Target, the SAM-dependent methyltransferase Erg6/SMT-type domain-containing protein from Trichostrongylidae (possibly one domain of it): MSCVDLGCGIGGVMKDLAPTQANLIGITIAANEVEIGNKEFHKLGIDFNCRLIEGDCHSMPLDDDSQDAAYAVYSLKYFPQLDGIMKEVSRILKPGGRFLIYDLIKTEKYDEKNEAHVQVRRLGKLFTTRK
Starting binder, an antibody Fv whose VH and VL are each numbered straight along the chain: VH: QVQLVQSGAEVKKPGASVKVSCKASGYTFTDDSIHWVRQAPGQGLEWMGNIYPNIGLTNYAEKFKNRVTMTRDTSISTAYMELSRLRSDDTAVYYCARREYRPYLAYWGQGTLVTVSS VL: DIVMTQSPLSLPVTPGEPASISCRSSQNLDDKYFGIYLEWYLQKPGQSPQLLIYKVSNPFSGVPDRFSGSGSGTDFTLKISRVEAEDVGVYYCFQELPRLATFGQGTKVEIK

Predicted structure:
Amino acid sequence: MSCVDLGCGIGGVMKDLAPTQANLIGITIAANEVEIGNKEFHKLGIDFNCRLIEGDCHSMPLDDDSQDAAYAVYSLKYFPQLDGIMKEVSRILKPGGRFLIYDLIKTEKYDEKNEAHVQVRRLGKLFTTRK
Amino acid sequence: QVQLVQSGAEVKKPGASVKVSCKASGYTFTDDSIHWVRQAPGQGLEWMGNIYPNIGLTNYAEKFKNRVTMTRDTSISTAYMELSRLRSDDTAVYYCARREYRPYLAYWGQGTLVTVSS
Amino acid sequence: DIVMTQSPLSLPVTPGEPASISCRSSQNLDDKYFGIYLEWYLQKPGQSPQLLIYKVSNPFSGVPDRFSGSGSGTDFTLKISRVEAEDVGVYYCFQELPRLATFGQGTKVEIK
């Protein structure tokens, strides 16, 4: 199973997900985060299935239909063009792939810890959160 | 400068155990895994297993997994490899090596000859 | 465990001529995004092994340009463009996947 972390920082969420043994690729624009996170993965012995790559989530260095899933955790505030993100996620996901968003939205009823609020499918069905 | 200094040569009888130490210096011991590799006289290199000193995670080659134990003491930056129920074909030089971030094994200990004879 | 098979096991060479060593894995080692953890080591007589090449084709610091690595899938090659007398020894390929590792049998390179 291959999964992408959009706006991964230094890979904190990826480290927590490593026990699933999924192949996790984290995308961040910050080269220093790539180095810090990949060194931590090496130290923990998870560098065979967890890796950070420097990149722009609006144009990810990943092939079409290459990933089983994608997620974004507290990172949407850094993406000024959400439509561009949704297009890229749809591009890289395999048919039936899911996109999970777990983030803070400025509404009084939104539960930021409810990961079931947003899912994305490559088959043209996208879930959108409000800011 | 990075060094891996191993304990001295040992002579053991069949059925005994041996514990080889590998003391690391010149880097942060918990940053990198330590691999153990042996070489019987006139033979090739044989990977035995590794240990991640930070969390104590070990991985053993199938051939050795029921006879080998790899441990570490982070307070003295030392890794250990213990091989039990020794037999004559365990006679070998035993190496430790540091797996760096790239990854690769650029730094090796000097080797420890273990001789098993009756 | 993955099996790594080297050929030839013995390689007599004339100084100044090219040499080539093959290594085949029992499993496909390709990974487009994580890379291929395949390395080459030289053990000179009486010495600990020394790293030559990592991740298939990257020379380690200080390794002469005459050494190059290539390959993908199950088939990997170390080439020495012009063998020198100091290159004698036993060459090993080595793979890691994941957290388990295996050496090839070794290829003894000697002057003939």
Everything below, structures and outcomes alike, is computed by modelling the complexes and judging their interfaces; nothing has been measured.

Step 1: VH p.Tyr52Ile/p.Asn54Thr

Both replacements are in CDR-H2. In the starting design, Tyr52 lies against target Gly45 and Asn54 against target Lys43. Ile is greasy and branched where Tyr is aromatic with a hydroxyl; Thr is a shorter polar residue than Asn.

Predicted affinity is far lower, so the starting design remains the parent sequence. The model no longer places either new side chain reliably, so there are no new contacts to interpret. Losing the broad Tyr ring may contribute, but the two changes can't be separated here.

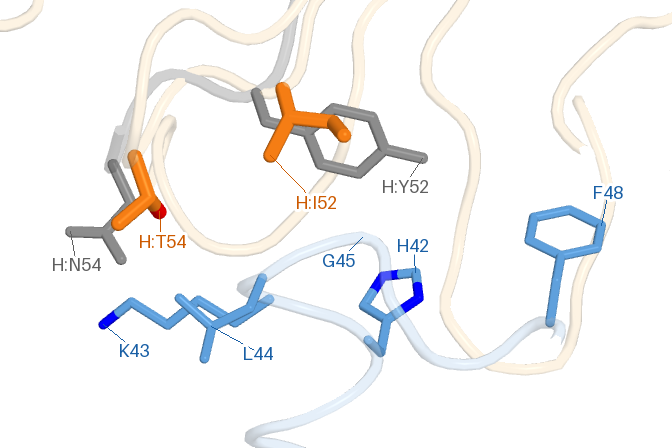
Close-up of VH p.Tyr52Ile/p.Asn54Thr, with the old side chains in gray, the new ones in orange and target residues His42, Lys43, Leu44, Gly45 and Phe48 in blue. In every panel, a dashed line is a polar contact in that particular model; the text follows the consensus of the predictions, so the two can differ.

Step 2: VH p.Ile55Asn/VL p.Pro98Arg

VH Ile55, in CDR-H2, has only marginal contact with target Leu44. VL Pro98, in CDR-L3, rests on target Phe48. One replacement swaps a greasy side chain for a polar one, and the other swaps a compact ring for a long, charged chain.

The pair is predicted to bind better, and it becomes the parent sequence. Asn55 now hydrogen-bonds to the backbone of target Leu44, and Arg98 keeps the contact with Phe48. There are costs: VH Arg99 loses its side-chain contacts with target His42, Asp47 and Phe48, and VL Lys55 sits near target Arg51, which has the same charge. The likely gain is the new polar contact from Asn55, though neither replacement is tested alone.

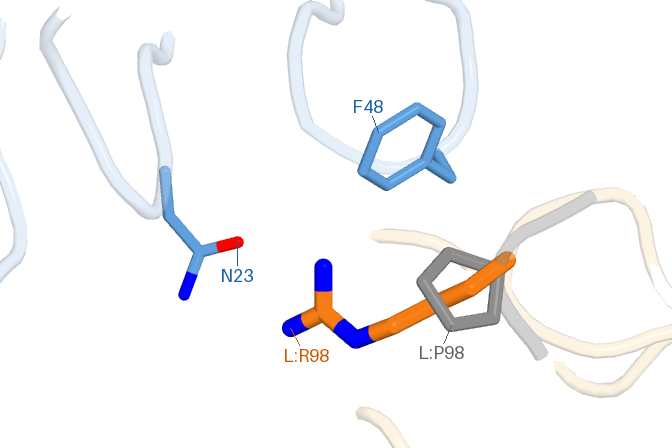
Close-up of VL p.Pro98Arg, with target residues Asn23 and Phe48 drawn.

Step 3: VL p.Gly35Asp/p.Arg99Gly

Gly35, in CDR-L1, has no steady contact with the target. Arg99, in CDR-L3, hydrogen-bonds to the backbone of target Gly45 and lies against Gly45 and Phe48. The step adds an acid in one loop and strips a whole side chain from another.

Predicted affinity is about the same, and the parent sequence stays as it is. Asp35 forms a salt bridge with target Arg51, while Gly99 only grazes Phe48. A plausible reading is that the new charge pairing offsets the lost Arg contacts.

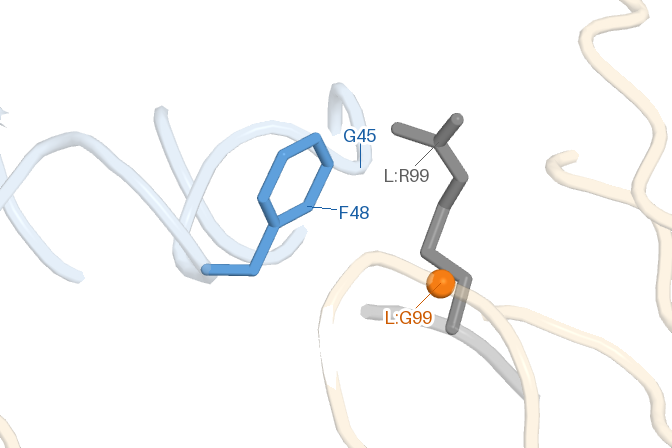
Close-up of VL p.Arg99Gly, with target residues Gly45 and Phe48 drawn.

Step 4: VH p.Asp32Tyr/VL p.Tyr33Phe

VH Asp32, in CDR-H1, hydrogen-bonds to target His42. VL Tyr33, in CDR-L1, lies against target Ile25 and Leu62, its side chain hydrogen-bonds to the backbone of Asp63, and its own backbone bonds to Arg51. Phe keeps the ring but drops the hydroxyl.

This pair is predicted to bind far worse, and it is not carried forward. Tyr32 switches to target Lys39, with a hydrogen bond and packing. Phe33 keeps its greasy contacts but loses both hydrogen bonds. Lost polar contacts on both chains are the likely problem, with no way to say which matters more.

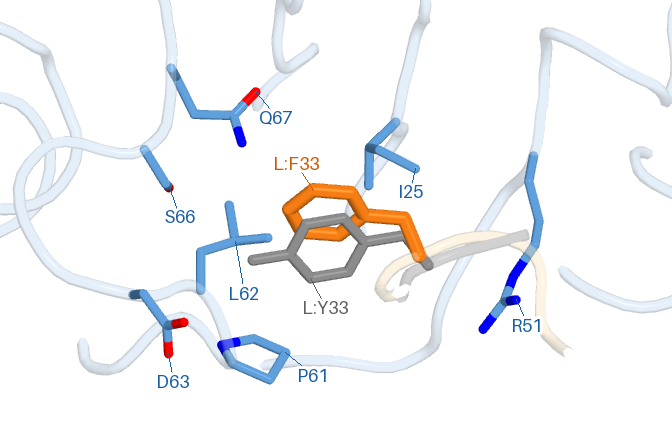
Close-up of VL p.Tyr33Phe, with target residues Ile25, Arg51, Pro61, Leu62, Asp63, Ser66 and Gln67 drawn.

Step 5: VH p.Tyr52Lys/VL p.Tyr37Asp

VH Tyr52 again lies against target Gly45. VL Tyr37, in CDR-L1, hydrogen-bonds to target Arg51 in the current parent sequence. Both replacements trade an aromatic residue for a charged one, basic in VH and acidic in VL.

Predicted affinity drops by a large margin, and the parent sequence is kept. Lys52 still covers Gly45, but Asp37 makes no steady contact, despite a charge that could in principle suit Arg51. The shorter Asp probably fails to replace what Tyr37 provides; the share due to Lys52 is unclear.

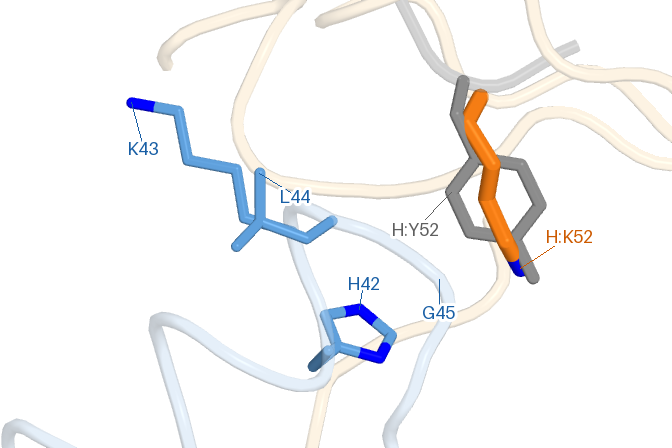
Close-up of VH p.Tyr52Lys, with target residues His42, Lys43, Leu44 and Gly45 drawn.

Step 6: VH p.Asn54Asp/VL p.Tyr33Ile

VH Asn54 lies against target Lys43, and Asp is nearly the same size but negatively charged. VL Tyr33 has the contacts described in step 4, and Ile offers grease without a ring or hydroxyl.

The outcome is roughly level with the parent sequence, which stays in place. Asp54 adds a salt bridge to Lys43. Ile33 keeps Ile25 and the backbone bond to Arg51, and also packs against Arg51, but loses Leu62 and the hydrogen bond to Asp63. The salt bridge may be paying for the losses at position 33.

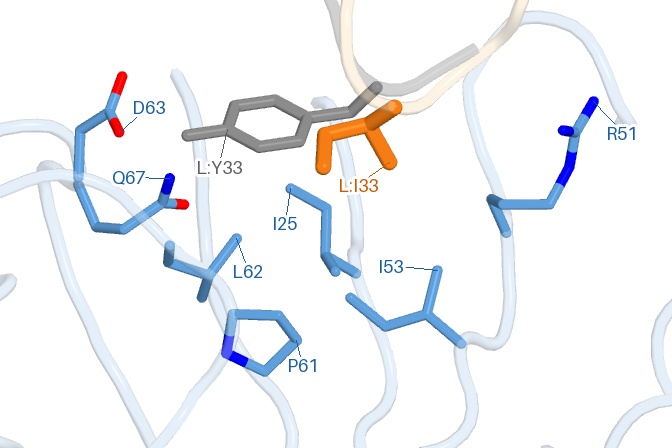
Close-up of VL p.Tyr33Ile, with target residues Ile25, Arg51, Ile53, Pro61, Leu62, Asp63 and Gln67 drawn.

Step 7: VH p.Leu57Phe/p.Tyr101Lys

Leu57, in CDR-H2, has slight contact with target Leu44. Tyr101, in CDR-H3, lies across target Asn38, Lys39 and His42, and its backbone hydrogen-bonds to His42.

The result is predicted to bind far worse, and the parent sequence is unchanged. Phe57 finds no steady contact, and Lys101 retains only packing on His42. Placing a positive charge where the target offers Lys39 is a likely fault, along with the loss of the aromatic ring.

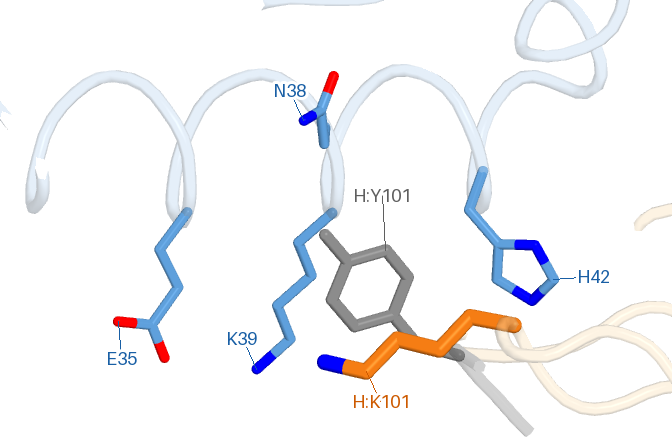
Close-up of VH p.Tyr101Lys, with target residues Glu35, Asn38, Lys39 and His42 drawn.

Step 8: VH p.Tyr101Pro/VL p.Phe34Arg

VH Tyr101 has the contacts given in step 7. VL Phe34, in CDR-L1, packs among target Asn23, Ile25, Phe48, Asn49, Cys50 and Arg51, with a backbone hydrogen bond to Arg51. The replacements are a small rigid ring and a long basic chain.

Predicted affinity is lower, so the parent sequence stands. Pro101 touches only His42. Arg34 hydrogen-bonds to the backbone of Asp47 and packs on Phe48 and Arg51, but leaves the other neighbors. A charged side chain probably suits this partly greasy site less well than Phe, particularly beside Arg51.

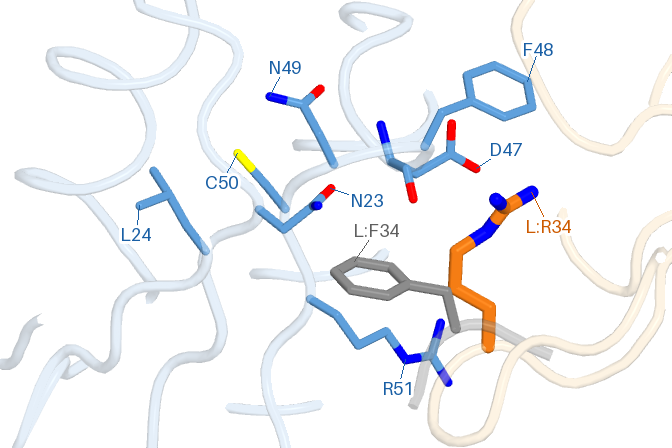
Close-up of VL p.Phe34Arg, with target residues Asn23, Leu24, Asp47, Phe48, Asn49, Cys50 and Arg51 drawn.

Step 9: VL p.Asp31Asn/p.Gly35Asp

Both positions are in CDR-L1, and neither has a steady target contact in the parent sequence. The first replacement removes a negative charge while barely changing size; the second adds one.

The pair is predicted to bind better and becomes the new parent sequence. Asn31 hydrogen-bonds to target Asn23, while Asp35 makes no steady contact this time. Elsewhere, VH Tyr52 also packs on target Leu44, VL Tyr37 hydrogen-bonds to target Asp47, and VL Lys55 is no longer close to Arg51. The Asn31 contact is a likely contributor, but the pair is not separated.

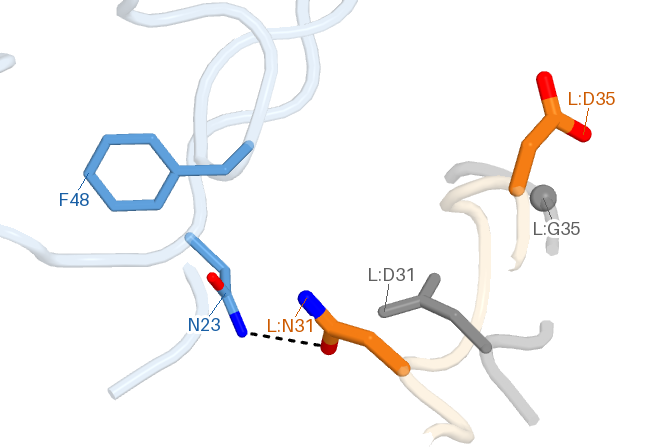
Close-up of VL p.Asp31Asn/p.Gly35Asp, with target residues Asn23 and Phe48 drawn.

Step 10: VH p.Tyr101Asn/VL p.Tyr33Phe

VH Tyr101 still covers target Asn38, Lys39 and His42. VL Tyr33 now packs on Ser66 as well as Ile25 and Leu62, and keeps its hydrogen bonds with Arg51 and Asp63. Asn is polar but much smaller than Tyr; Phe lacks only the hydroxyl.

The pair is predicted to bind worse, and the parent sequence holds. Asn101 hydrogen-bonds to His42 and packs there, but no longer reaches Asn38 or Lys39. Phe33 loses Asp63 and Ser66. The smaller footprint at 101 and the missing hydroxyl at 33 are both reasonable suspects.

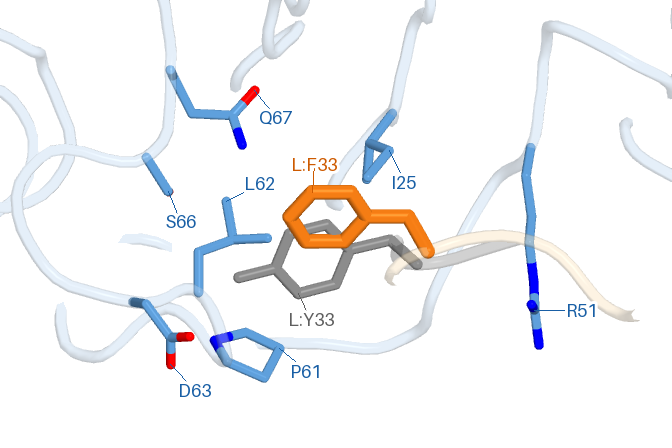
Close-up of VL p.Tyr33Phe, with target residues Ile25, Arg51, Pro61, Leu62, Asp63, Ser66 and Gln67 drawn.

Step 11: VL p.Arg98Val/p.Arg99Tyr

In CDR-L3, Arg98 lies on target Phe48, while Arg99 hydrogen-bonds to the backbone of Gly45 and packs on Gly45 and Phe48. Both positive charges go, replaced by a small greasy residue and an aromatic one.

Predicted affinity is far lower, and the parent sequence remains. Val98 only skims target Gln21 and Phe48. Tyr99 packs on Phe48 and hydrogen-bonds to Asn49, but gives up Gly45. Val is probably too short to do the job of Arg98, and Tyr99 does not make up the difference.

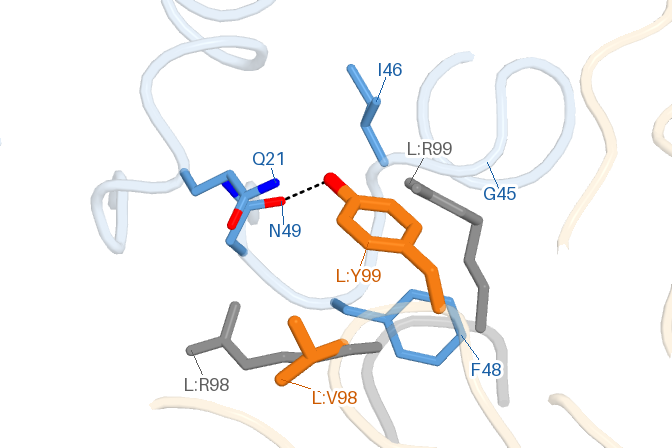
Close-up of VL p.Arg98Val/p.Arg99Tyr, with target residues Gln21, Gly45, Ile46, Phe48 and Asn49 drawn.

Step 12: VH p.Pro103Met/VL p.Arg99Thr

VH Pro103, in CDR-H3, sits at the edge of target His42 with little contact. VL Arg99 has the contacts given in step 11. Met is longer and flexible; Thr is much shorter than Arg.

The pair is predicted to bind worse and is dropped. Met103 does reach Phe48, but Thr99 only grazes it, and VL Arg98 loses its packing there. Thr is likely too short to hold the Gly45 contact.

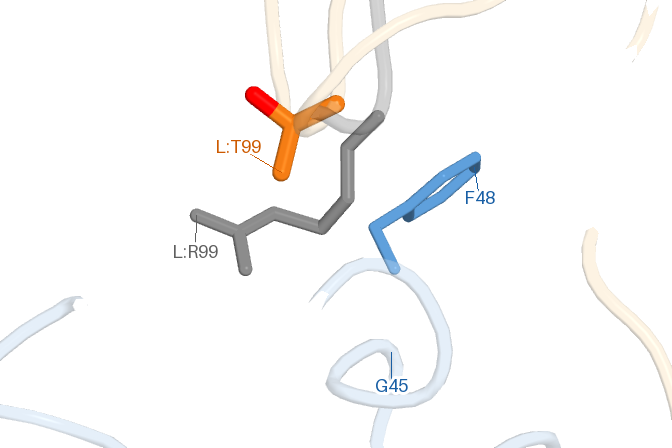
Close-up of VL p.Arg99Thr, with target residues Gly45 and Phe48 drawn.

Step 13: VH p.Pro103Ile/VL p.Phe34Tyr

VH Pro103 is again the marginal neighbor of target His42. VL Phe34 fills the site described in step 8, and Tyr adds a hydroxyl to the same ring.

Predicted affinity is lower, and the parent sequence stays. On contacts alone this is surprising: Tyr34 keeps most of the packing and hydrogen-bonds to the backbone of target Leu24 and Asn49, while Ile103 still makes only slight contact. Losses elsewhere include the hydrogen bonds of VL Asn31 and Tyr37. The contacts don't clearly explain the result.

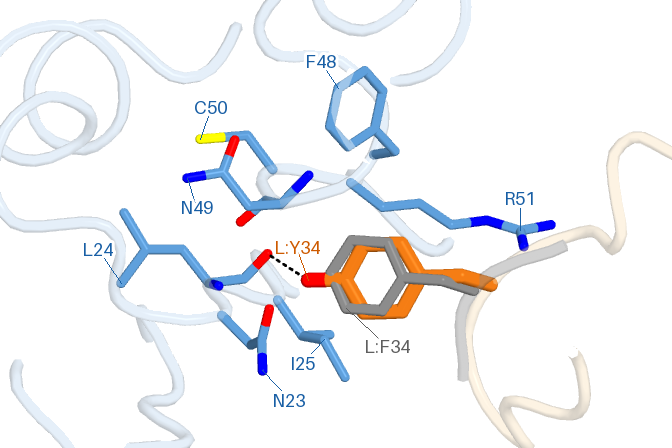
Close-up of VL p.Phe34Tyr, with target residues Asn23, Leu24, Ile25, Phe48, Asn49, Cys50 and Arg51 drawn.

Step 14: VL p.Arg98Pro/p.Arg99Phe

This step restores the starting Pro at 98 and puts an aromatic residue at 99. The outgoing Arg98 packs on target Phe48, and Arg99 holds Gly45 and Phe48.

The double replacement is predicted to bind far worse, leaving the parent sequence in place. Pro98 still packs on Phe48, but Phe99 turns to target Gln21 and abandons both former partners. VH Arg99 regains its salt bridge with target Asp47 and its side-chain contacts with His42, evidently without compensating. Phe can't supply the polar contact Arg99 makes, which may be part of the cause.

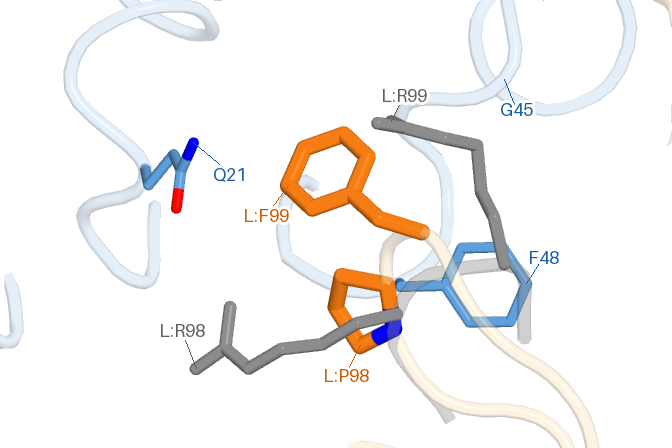
Close-up of VL p.Arg98Pro/p.Arg99Phe, with target residues Gln21, Gly45 and Phe48 drawn.

Step 15: VH p.Tyr52Trp/p.Asn55Phe

VH Tyr52 packs on target Leu44 and Gly45, and Asn55 hydrogen-bonds to the backbone of Leu44. Both replacements are large and aromatic.

There is no real change in predicted affinity, so the parent sequence is retained. Trp52 keeps Gly45 and hydrogen-bonds to the backbone of His42; Phe55 exchanges its hydrogen bond for packing on Leu44. Aromatic bulk seems tolerated here, perhaps because greasy contact with Leu44 can stand in for a polar one.

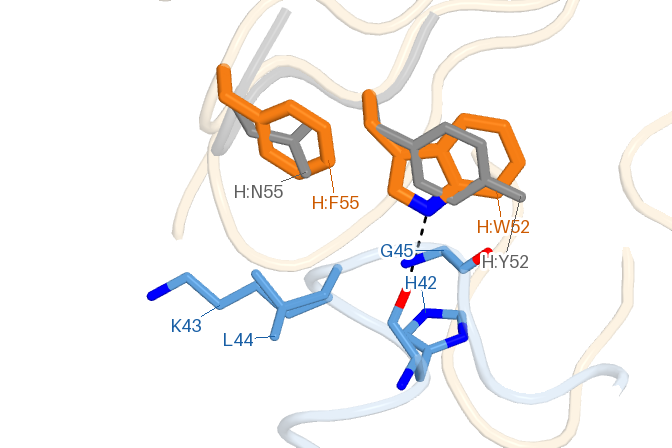
Close-up of VH p.Tyr52Trp/p.Asn55Phe, with target residues His42, Lys43, Leu44 and Gly45 drawn.

Step 16: VL p.Arg98Asn/p.Arg99Met

The two CDR-L3 arginines, with the same contacts as before, give way to a short polar residue and a long uncharged one.

It is predicted to bind worse, and the parent sequence is kept. Asn98 has only slight contact with target Phe48. Met99 packs on Phe48 but loses Gly45. Met has length without the polar group of Arg, which probably explains the missing hydrogen bond.

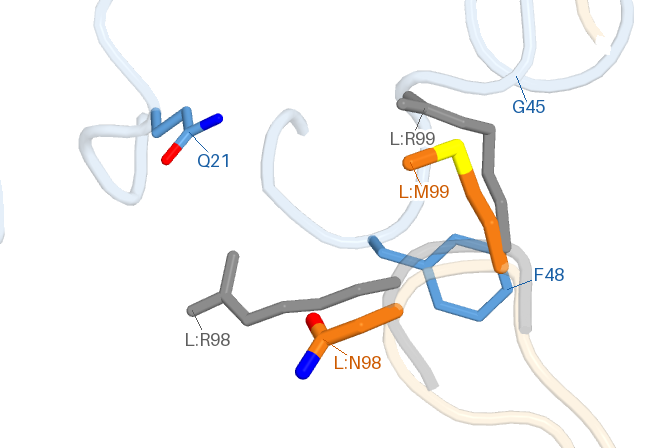
Close-up of VL p.Arg98Asn/p.Arg99Met, with target residues Gln21, Gly45 and Phe48 drawn.

Step 17: VL p.Asn31Asp/p.Arg99Ser

Asn31 hydrogen-bonds to target Asn23, and Arg99 holds Gly45 and Phe48. The first replacement restores the original acid at 31; the second leaves a very small polar side chain at 99.

Predicted affinity is lower, and the parent sequence is not replaced. Asp31 and Ser99 have only slight contact with their former partners. VL Asp35 does gain a salt bridge with target Arg51, but that does not rescue the pair. Ser is probably too short for the work Arg99 does.

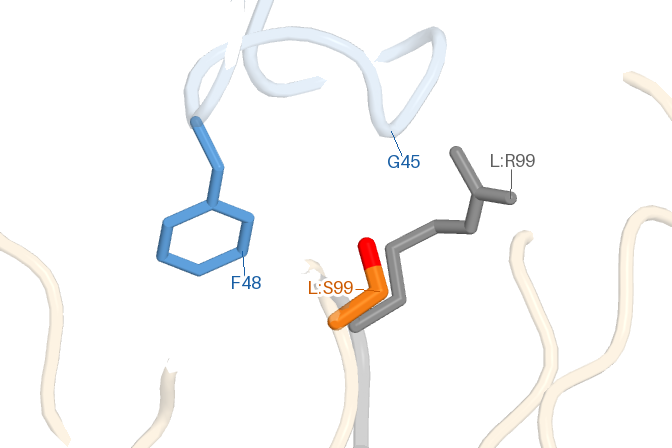
Close-up of VL p.Arg99Ser, with target residues Gly45 and Phe48 drawn.

The final design

The best design overall is the one from step 9. It carries VH p.Ile55Asn with VL p.Asp31Asn/p.Gly35Asp/p.Pro98Arg, and its predicted affinity is far higher than that of the starting design.

Final design, VH and VL: VH: QVQLVQSGAEVKKPGASVKVSCKASGYTFTDDSIHWVRQAPGQGLEWMGNIYPNNGLTNYAEKFKNRVTMTRDTSISTAYMELSRLRSDDTAVYYCARREYRPYLAYWGQGTLVTVSS VL: DIVMTQSPLSLPVTPGEPASISCRSSQNLDNKYFDIYLEWYLQKPGQSPQLLIYKVSNPFSGVPDRFSGSGSGTDFTLKISRVEAEDVGVYYCFQELRRLATFGQGTKVEIK

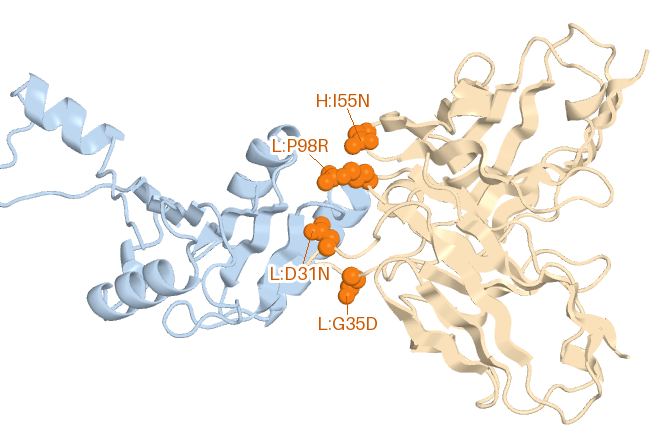
The whole final complex, with the target in pale blue, the binder in pale orange and the side chains that differ from the start shown as orange spheres.

What this target wants from a binder

The predictions favor aromatic residues at several positions. At VH 101, Tyr spans target Asn38, Lys39 and His42, and Lys, Pro and Asn all appear in losing pairs. At VL 34, Phe suits the site around Ile25 and Phe48; Arg and even Tyr come out lower, each alongside another change. At VH 52, Tyr or Trp looks suitable beside Gly45, while Ile and Lys fall in pairs that do far worse. VL Tyr33 combines packing with a hydrogen bond to Asp63, yet Ile is tolerated when VH Asp54 arrives with it, so its hydroxyl looks helpful rather than essential.

In VL CDR-L3, they favor long, basic Arg at 98 and 99, reaching Phe48 and the backbone of Gly45. Short or uncharged substitutes at 99 generally lose, although Gly holds level when Asp35 comes with it. Near target Lys43, an acid at VH 54 is acceptable. Asn at VH 55 and VL 31 adds polar contacts in the improving pairs, though Phe at 55 also seems workable.

The main things to avoid are a basic residue near target Lys39 or Arg51, and small side chains where a broad ring or long Arg now does the reaching. Since every step changes two positions at once, these remain leanings, not isolated effects.